Student: The target is sporulation protein YabP from Oscillospiraceae: MNENNIQTKPHNVIIDNRRKMELTGVRDVSGFDEQTVSLITEMGGLVIKGTGLHITRLSLDTGDVTVEGNVNAMQYTTAGTPSKGIVSKLFR

The starting nanobody, numbered sequentially along the chain, is: QVQLQESGGGLVQAGGSLRLSCAASGNIGLILGMGWYRQAPGKEREFVAGITYRGYTDYADSVKGRFTISRDNAKNTVYLQMNSLKPEDTAVYYCAVVVYDPSSRSRIKRYWGQGTQVTVSS

Backbone model:
């Protein structure tokens, strides 16, 4: 990763009533089920926990994602230590 | 609808190499990731390797350091370079593709190939 040339899109998260999340600066989807949405963002890995979660809009070219459902938690993963199995969860 | 074409399997001696290919065609939409699973006789299908839209990769511990996954974005094709093959790698290898499909309830669909046999003799 080239440190002076890596940031092209800001990462923002808007949470509406814990039922809808609008995210920018998303690079990849690394996992998904109705309880967990895992993303790779410009600011690191992001795990969203909840119930009934589903991705209602997805544009990886622009880095925009909308998640709907009951949002219980969101957690960024620690930079510099990739989580094992992060990609395998996309395939299950 | 997405169709998957696997190729590159065969018979090889232990210590040898094979390169698998899988091309996705049809009404593909947005590919979130591509990867490989394998199934040996009498065993459950297991994850081998995967690569995401932006090229992040993951490998099963049993193949790490020996197998390399790559993708040709222009051709919607995933490759698996398999080096230092062992008899334990003998299996049917299945290509998998995960797509975003806005018509489904979860909006994510998974497709599987028909498999290609890899046999590693001692």
């Amino acid at each position: 990763m080239n440190e002076n040339n890596i940031q092209t899109k800001p990462h923002n998260v808007i949470i509406d009533n814990r039922r809808k999340m609008e995210l920018t600066g998303v690079r990849d989807v690394s996992g998904f089920d109705e309880q967990t949405v895992s993303l790779i963002t410009e600011m690191g890995g992001l795990v969203i926990k909840g119930t009934g979660l589903h991705i209602t809009r997805l544009s990886l070219d622009t880095g925009d994602v909308t998640v709907e459902g009951n949002v219980n938690a969101m957690q960024y993963t620690t930079a510099g230590t990739p989580s094992k199995g992060i990609v395998s969860k996309l395939f299950r | 609808q997405v169709q998957l074409q696997e190729s590159g399997g065969g018979l090889v001696q232990a210590g040898g190499s094979l390169r698998l290919s899988c091309a996705a065609s049809g009404n593909i939409g947005l590919i979130l990731g591509m990867g490989w699973y394998r199934q040996a006789p009498g065993k459950e299908r297991e994850f081998v390797a995967g690569i995401t839209y932006r090229g992040y990769t993951d490998y099963a511990d049993s193949v790490k350091g020996r197998f390399t996954i790559s993708r040709d974005n222009a051709k919607n094709t995933v490759y698996l370079q398999m080096n230092s093959l062992k008899p334990e790698d003998t299996a049917v290898y299945y290509c998998a593709v995960v797509v975003y499909d806005p018509s489904s309830r979860s909006r994510i669909k998974r497709y599987w190939g028909q498999g290609t046999q890899v046999t590693v003799s001692s």

Tutor: All structures and outcomes here are computed predictions, and no affinity is measured.

Student: What happens when the binder's valine 98 goes to isoleucine and tyrosine 100 to phenylalanine?

Tutor: Both lie in CDR3. Val98 packs against target Leu90 and Phe91, while Tyr100 lies on target Ile55, Arg57 and Leu58 and hydrogen-bonds to the Thr56 backbone. The modelled interface improves, so both substitutions are kept. Ile98 has the same partners, and Phe100 retains Ile55 and Leu58 without the hydrogen bond. These greasy patches may prefer nonpolar packing, though neither change can be credited alone.

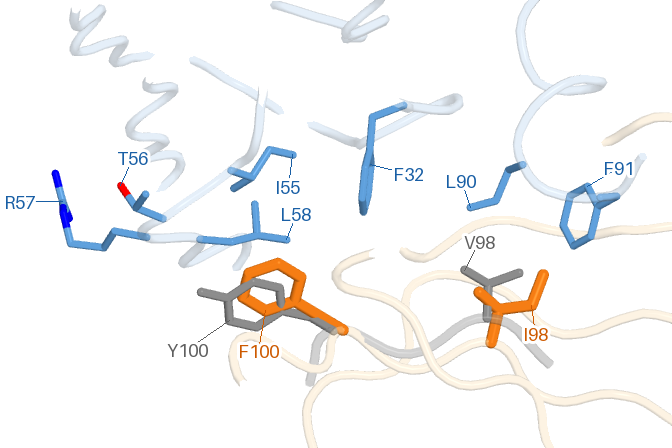
Valine 98 to isoleucine and tyrosine 100 to phenylalanine near target Ile55, Leu58, Leu90 and Phe91, with old side chains gray, new ones orange and target residues blue. Here and below, any dashes link polar atoms that lie close in one sampled model; some don't hold up in repeat predictions, and the text doesn't count them.

Student: Building on that, what about tyrosine 53 to lysine with phenylalanine 100 to threonine?

Tutor: Tyr53, in CDR2, rests on target Leu60 and bonds through its backbone to target Asp28. Phe100 covers target Ile55 and Leu58. The modelled interface deteriorates sharply, leaving no reliable binding pose. Replacing both rings with polar side chains probably sacrifices too much hydrophobic contact.

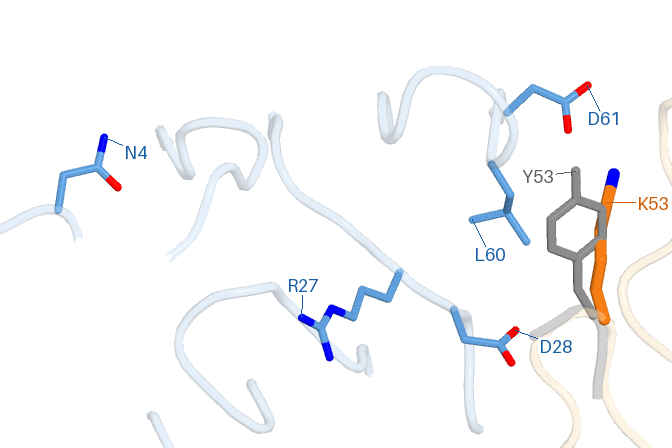
Tyrosine 53 to lysine near target Asp28 and Leu60.

Student: And glycine 33 to alanine with glycine 50 to tyrosine?

Tutor: Gly33 in CDR1 grazes target Leu90 and Phe91, and Gly50 in CDR2 grazes Phe91 too. The pair is predicted to destabilize the complex severely, and no convincing arrangement emerges. The glycines may leave room that the target's helix needs.

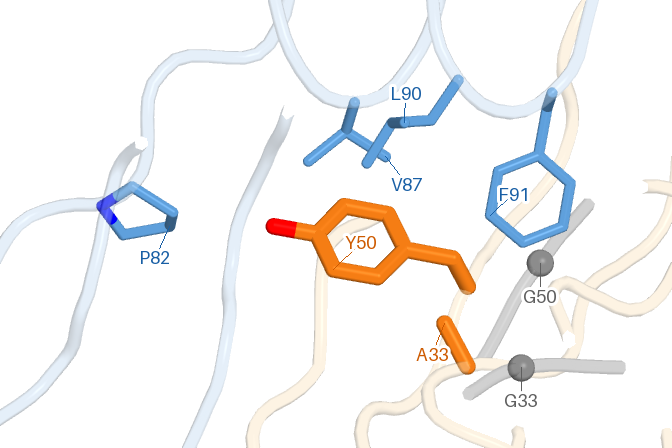
Glycine 33 to alanine and glycine 50 to tyrosine near target Leu90 and Phe91.

Student: Suppose tyrosine 53 goes to phenylalanine and isoleucine 98 back to valine.

Tutor: Tyr53 meets target Asp28 and Leu60, and Ile98 meets target Leu90 and Phe91. Here the modelled interface deteriorates. Both replacements keep those partners, so their contacts offer little explanation, although framework Tyr37 loses its hydrogen bond to the backbone of target Phe91.

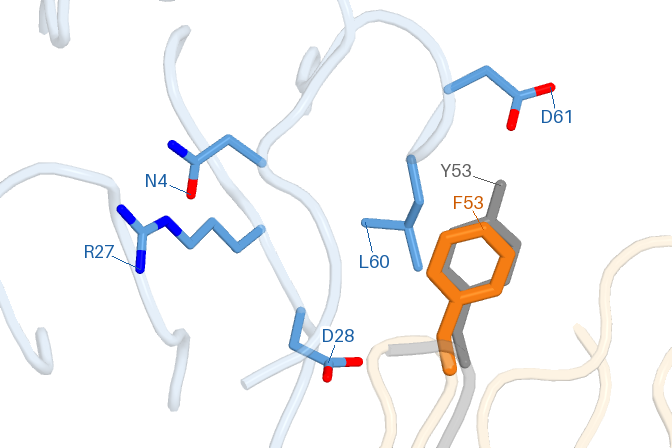
Tyrosine 53 to phenylalanine near target Asp28 and Leu60.

Student: How do glycine 50 to tryptophan and isoleucine 51 to leucine fare?

Tutor: These CDR2 neighbors only brush target Phe91. The mutant is predicted to destabilize the complex. Trp50 reaches target Leu90 and Phe91, and Leu51 makes no consistent contact. The binder shifts, however, and its Tyr37 hydrogen bond and Phe47 packing with Phe91 disappear. The large ring seems to displace existing contacts.

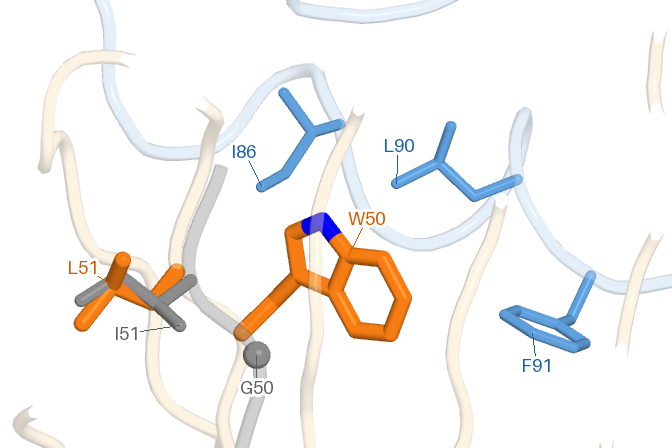
Glycine 50 to tryptophan and isoleucine 51 to leucine near target Leu90 and Phe91.

Student: What about arginine 54 to isoleucine and tyrosine 56 to isoleucine?

Tutor: Both are in CDR2. Arg54 packs on target Arg27 and Asp28 and, despite the nearby like charge, hydrogen-bonds to the backbones of Arg27 and Leu60. Tyr56 spans target Asp28, Ile40 and Pro82. The modelled interface deteriorates greatly. Ile54 still packs and keeps a backbone bond to Asp28, but cannot make arginine's side-chain bonds, while Ile56 touches only Ile40. Those losses probably outweigh any relief from repulsion.

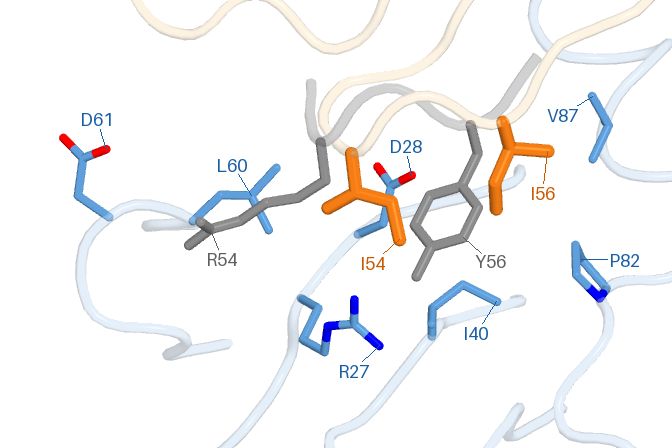
Arginine 54 and tyrosine 56, each to isoleucine, near target Arg27, Asp28, Ile40 and Leu60.

Student: And tyrosine 56 to isoleucine paired with arginine 110 to leucine?

Tutor: Tyr56 has the contacts just described, and Arg110 in CDR3 hydrogen-bonds to the backbone of target Leu90. This pairing is predicted to destabilize the complex, though less drastically. Ile56 holds target Ile40 and Pro82 but loses Asp28, and Leu110 merely skims target Phe91. Shorter reach and the missing bond may both matter.

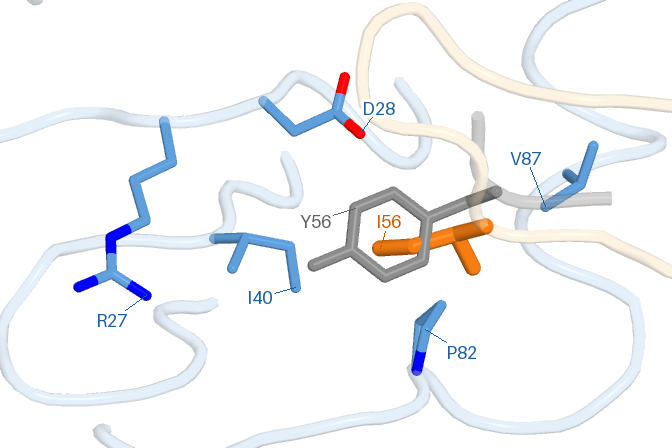
Tyrosine 56 to isoleucine near target Asp28, Ile40 and Pro82.

Student: What of glycine 35 to arginine with aspartate 58 to asparagine?

Tutor: Gly35 in CDR1 lightly touches target Phe91. Asp58 in CDR2 lies against target Val87 and Ser88 and forms a salt bridge with Arg92. The modelled interface deteriorates. Both new residues pack on Phe91, but neutral Asn58 cannot form the salt bridge, a plausible cost.

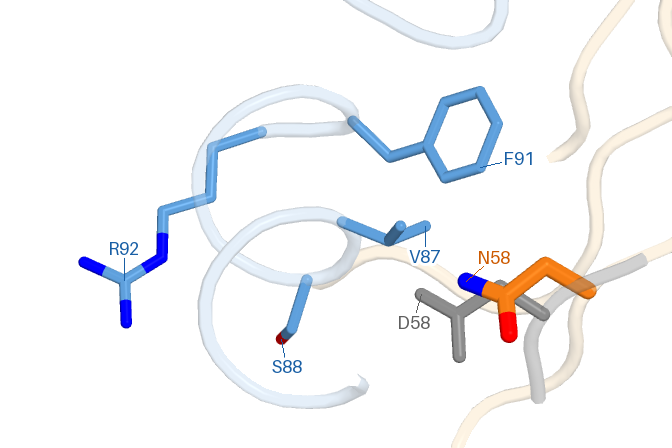
Aspartate 58 to asparagine near target Val87, Phe91 and Arg92.

Student: How about leucine 32 to isoleucine and tyrosine 59 to serine?

Tutor: Leu32 in CDR1 contacts target Phe32 and Leu90, while Tyr59 in CDR2 bonds through its backbone to target Arg92. Together they are predicted to stabilize the complex, giving a new best design so far. Ile32 switches to target Val29 and Leu60, Ser59 preserves the backbone bond, and binder Phe100 gains target Arg57. Isoleucine's branching may fit this hydrophobic surface better.

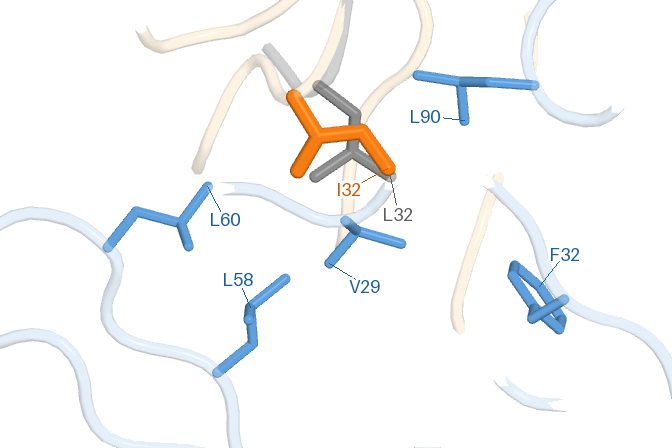
Leucine 32 to isoleucine near target Val29, Phe32, Leu60 and Leu90.

Student: From there, what do tyrosine 53 to histidine and aspartate 58 to tryptophan do?

Tutor: Tyr53 still engages target Asp28 and Leu60, and Asp58 pairs with target Arg92. With these, the modelled interface deteriorates. His53 stays on Leu60 without the backbone bond, and Trp58 trades the salt bridge for target Val87. Packing apparently fails to repay the lost polar interactions.

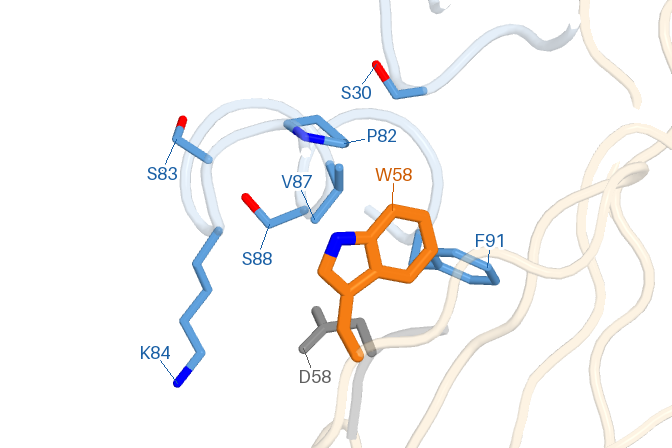
Aspartate 58 to tryptophan near target Val87 and Phe91.

Student: And tyrosine 53 to glycine with arginine 107 to leucine?

Tutor: Tyr53 covers target Leu60, while Arg107 in CDR3 just skirts target His54, Ile55 and Thr56. The mutant is predicted to destabilize the complex heavily, and its placement becomes uncertain. Glycine removes the ring and may loosen the loop that bonds to target Asp28.

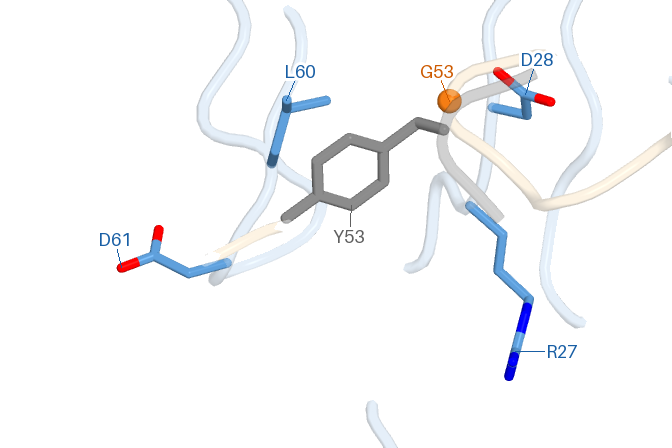
Tyrosine 53 to glycine near target Asp28 and Leu60.

Student: What if arginine 107 to leucine accompanies phenylalanine 100 to valine?

Tutor: Phe100 now stretches along target Ile55, Thr56, Arg57 and Leu58, with Arg107 at that strand's edge. The modelled interface deteriorates. Val100 reaches only Ile55 and Leu58, presumably being too small, and Leu107 grazes target Phe32 and Glu34. Since a pose survives with Leu107, Gly53 is the likelier cause of the previous collapse.

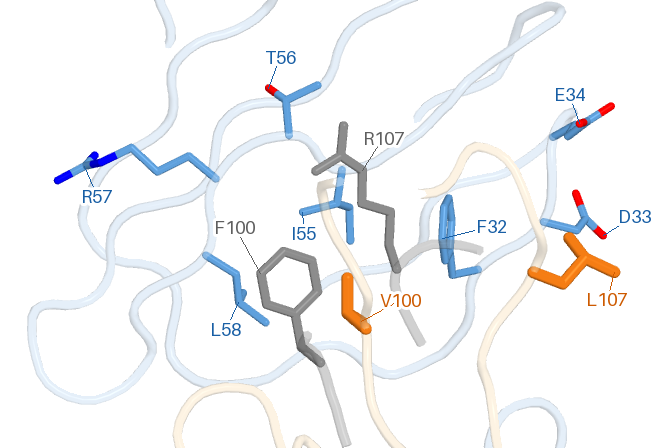
Phenylalanine 100 to valine and arginine 107 to leucine near target Phe32, Glu34 and Ile55 through Leu58.

Student: And phenylalanine 100 to valine with glycine 50 to phenylalanine?

Tutor: Phe100 lines that same strand, and Gly50 sits lightly against target Phe91. A steep deterioration of the modelled interface follows, with no dependable pose. Val100 allowed one before, so crowding at position 50 is the stronger suspect.

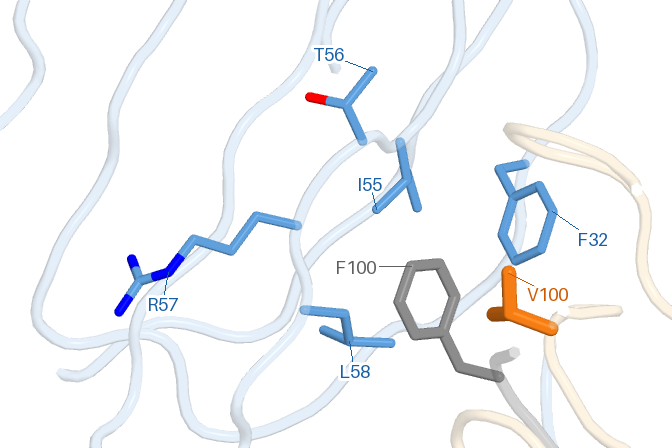
Phenylalanine 100 to valine near target Ile55 through Leu58.

Student: What happens with isoleucine 51 to phenylalanine and threonine 52 to asparagine?

Tutor: Ile51 hardly contacts target Phe91, but Thr52 in CDR2 hydrogen-bonds to target Asp28 and packs on Val87 and Phe91. These substitutions are predicted to destabilize the complex greatly, leaving the pose unresolved. Asparagine may not match threonine's combination of hydroxyl and methyl, or Phe51 may distort the loop.

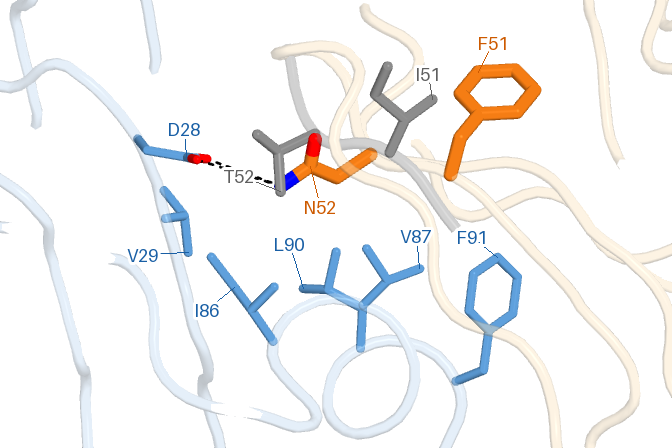
Isoleucine 51 to phenylalanine and threonine 52 to asparagine near target Asp28, Val87 and Phe91.

Student: How about phenylalanine 100 to arginine and arginine 110 to isoleucine?

Tutor: Phe100 packs along target Ile55 through Leu58, and Arg110 bonds to the backbone of target Leu90. The modelled interface deteriorates badly, and no trustworthy pose remains. Arg100 would bring positive charge to a hydrophobic patch beside target Arg57, while isoleucine's side chain cannot hydrogen-bond.

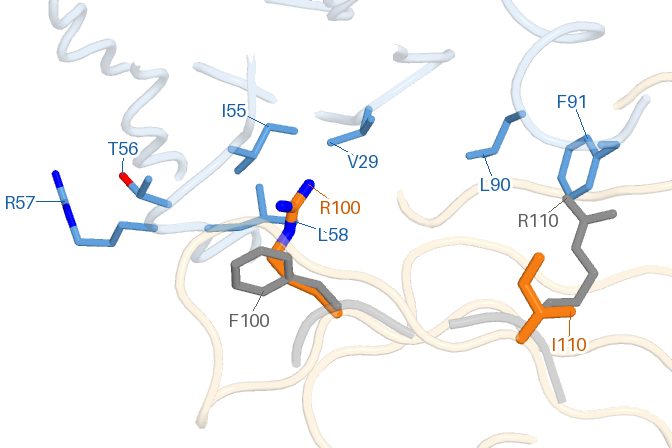
Phenylalanine 100 to arginine and arginine 110 to isoleucine, overlaid on the earlier design's pose near target Arg57, Leu58 and Leu90.

Student: And aspartate 101 to asparagine with serine 104 to leucine?

Tutor: Neither CDR3 residue touches the target consistently. The pair is predicted to stabilize the complex and joins the best design so far. The replacements make no lasting contact either, although binder Ile108 gains target Ile55. A change in loop shape is possible, but the contacts do not settle it.

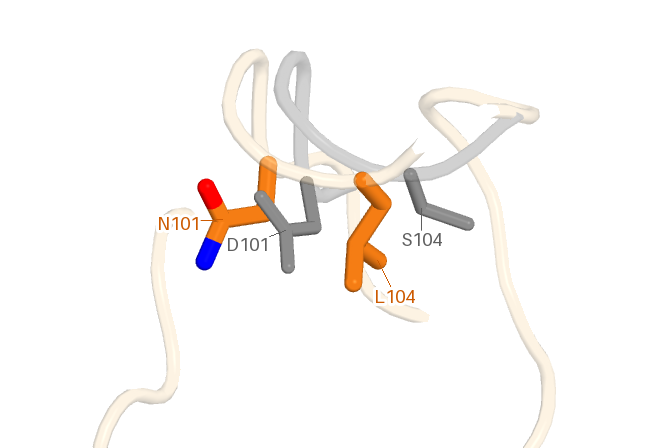
Aspartate 101 to asparagine and serine 104 to leucine, with no target residue close enough to draw.

Student: On that background, what about tyrosine 56 to asparagine and phenylalanine 100 to leucine?

Tutor: Tyr56 rests on target Ile40, Pro82 and Val87, and Phe100 on target Ile55 through Leu58. The modelled interface deteriorates substantially. Asn56 gains a hydrogen bond to target Asp28 but gives up the packing, and Leu100 retains only Ile55 and Leu58. Both sites seem to benefit from a broad ring.

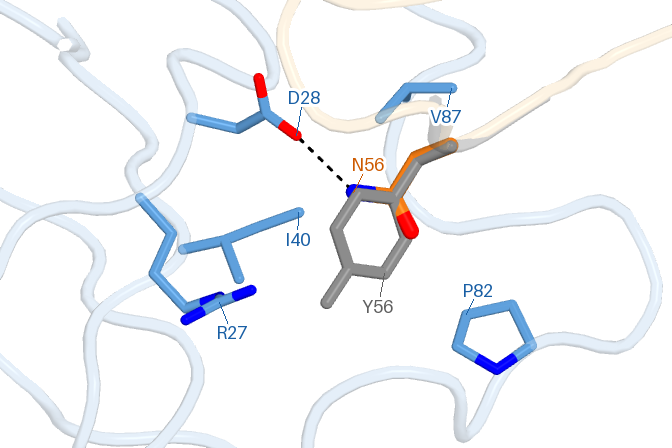
Tyrosine 56 to asparagine near target Asp28, Ile40, Pro82 and Val87.

Student: Suppose serine 59 goes to proline and phenylalanine 100 back to tyrosine.

Tutor: Ser59 now only brushes target Arg92, while Phe100 spans target Ile55 through Leu58. This mutant is predicted to destabilize the complex. Pro59 remains peripheral, and Tyr100 regains the backbone bond to Thr56 but loses Ile55. That exchange may be unfavorable, though proline could also strain the backbone.

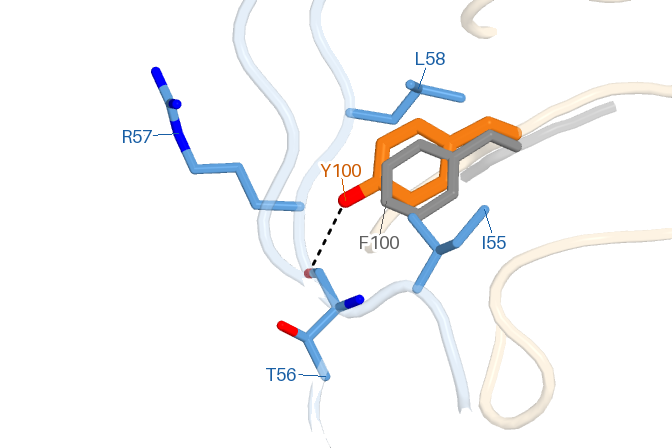
Phenylalanine 100 to tyrosine near target Ile55 through Leu58.

Student: And methionine 34 to glutamate with serine 59 back to tyrosine?

Tutor: Met34 in CDR1 has only glancing contact with target Phe91, as does Ser59 with target Arg92. The modelled interface is essentially unchanged, so neither substitution is kept. Glu34 stays marginal, and Tyr59 makes a backbone bond to Arg92. This hints, without proving it, that Ile32 mattered more than Ser59 in their shared gain.

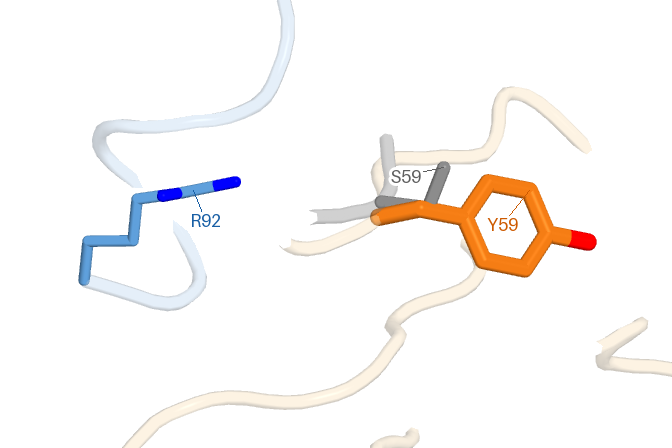
Serine 59 to tyrosine near target Arg92.

Student: Which design is best overall?

Tutor: The one carrying Ile32, Ser59, Ile98, Phe100, Asn101 and Leu104. Its modelled interface improves greatly on the start, though the prediction is only moderately confident: QVQLQESGGGLVQAGGSLRLSCAASGNIGLIIGMGWYRQAPGKEREFVAGITYRGYTDSADSVKGRFTISRDNAKNTVYLQMNSLKPEDTAVYYCAVIVFNPSLRSRIKRYWGQGTQVTVSS

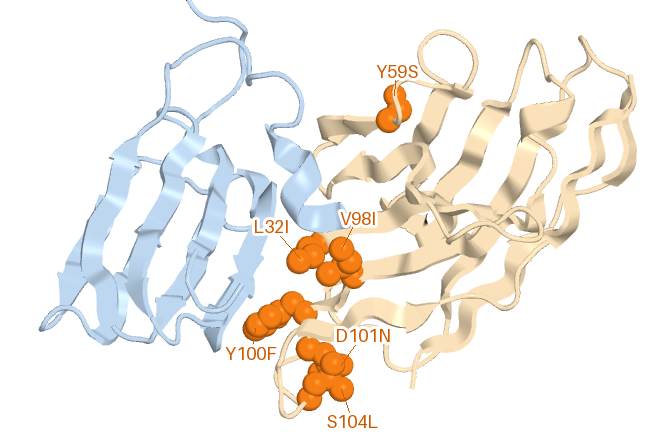
The final complex, with the target pale blue, the binder pale orange and side chains that differ from the start as orange spheres.

Student: What does this target want from a binder?

Tutor: The predictions favor hydrophobic coverage supported by polar anchors, bearing in mind that every substitution comes paired with another. Binder Phe100 lies along target Ile55 through Leu58, Ile98 meets target Phe32, Leu90 and Phe91, and Ile32 meets target Val29 and Leu60. Tyrosines suit binder positions 53 and 56, over target Leu60 and Ile40 respectively.

Among the anchors, binder Thr52 bonds to target Asp28, and Asp58 pairs with target Arg92. Binder Tyr37, Arg54 and Arg110 hydrogen-bond to the target's backbone.

The predictions disfavor large rings at binder position 50, smaller or charged replacements for the rings at 53, 56 and 100, and giving up the acid at 58 or the arginines at 54 and 110.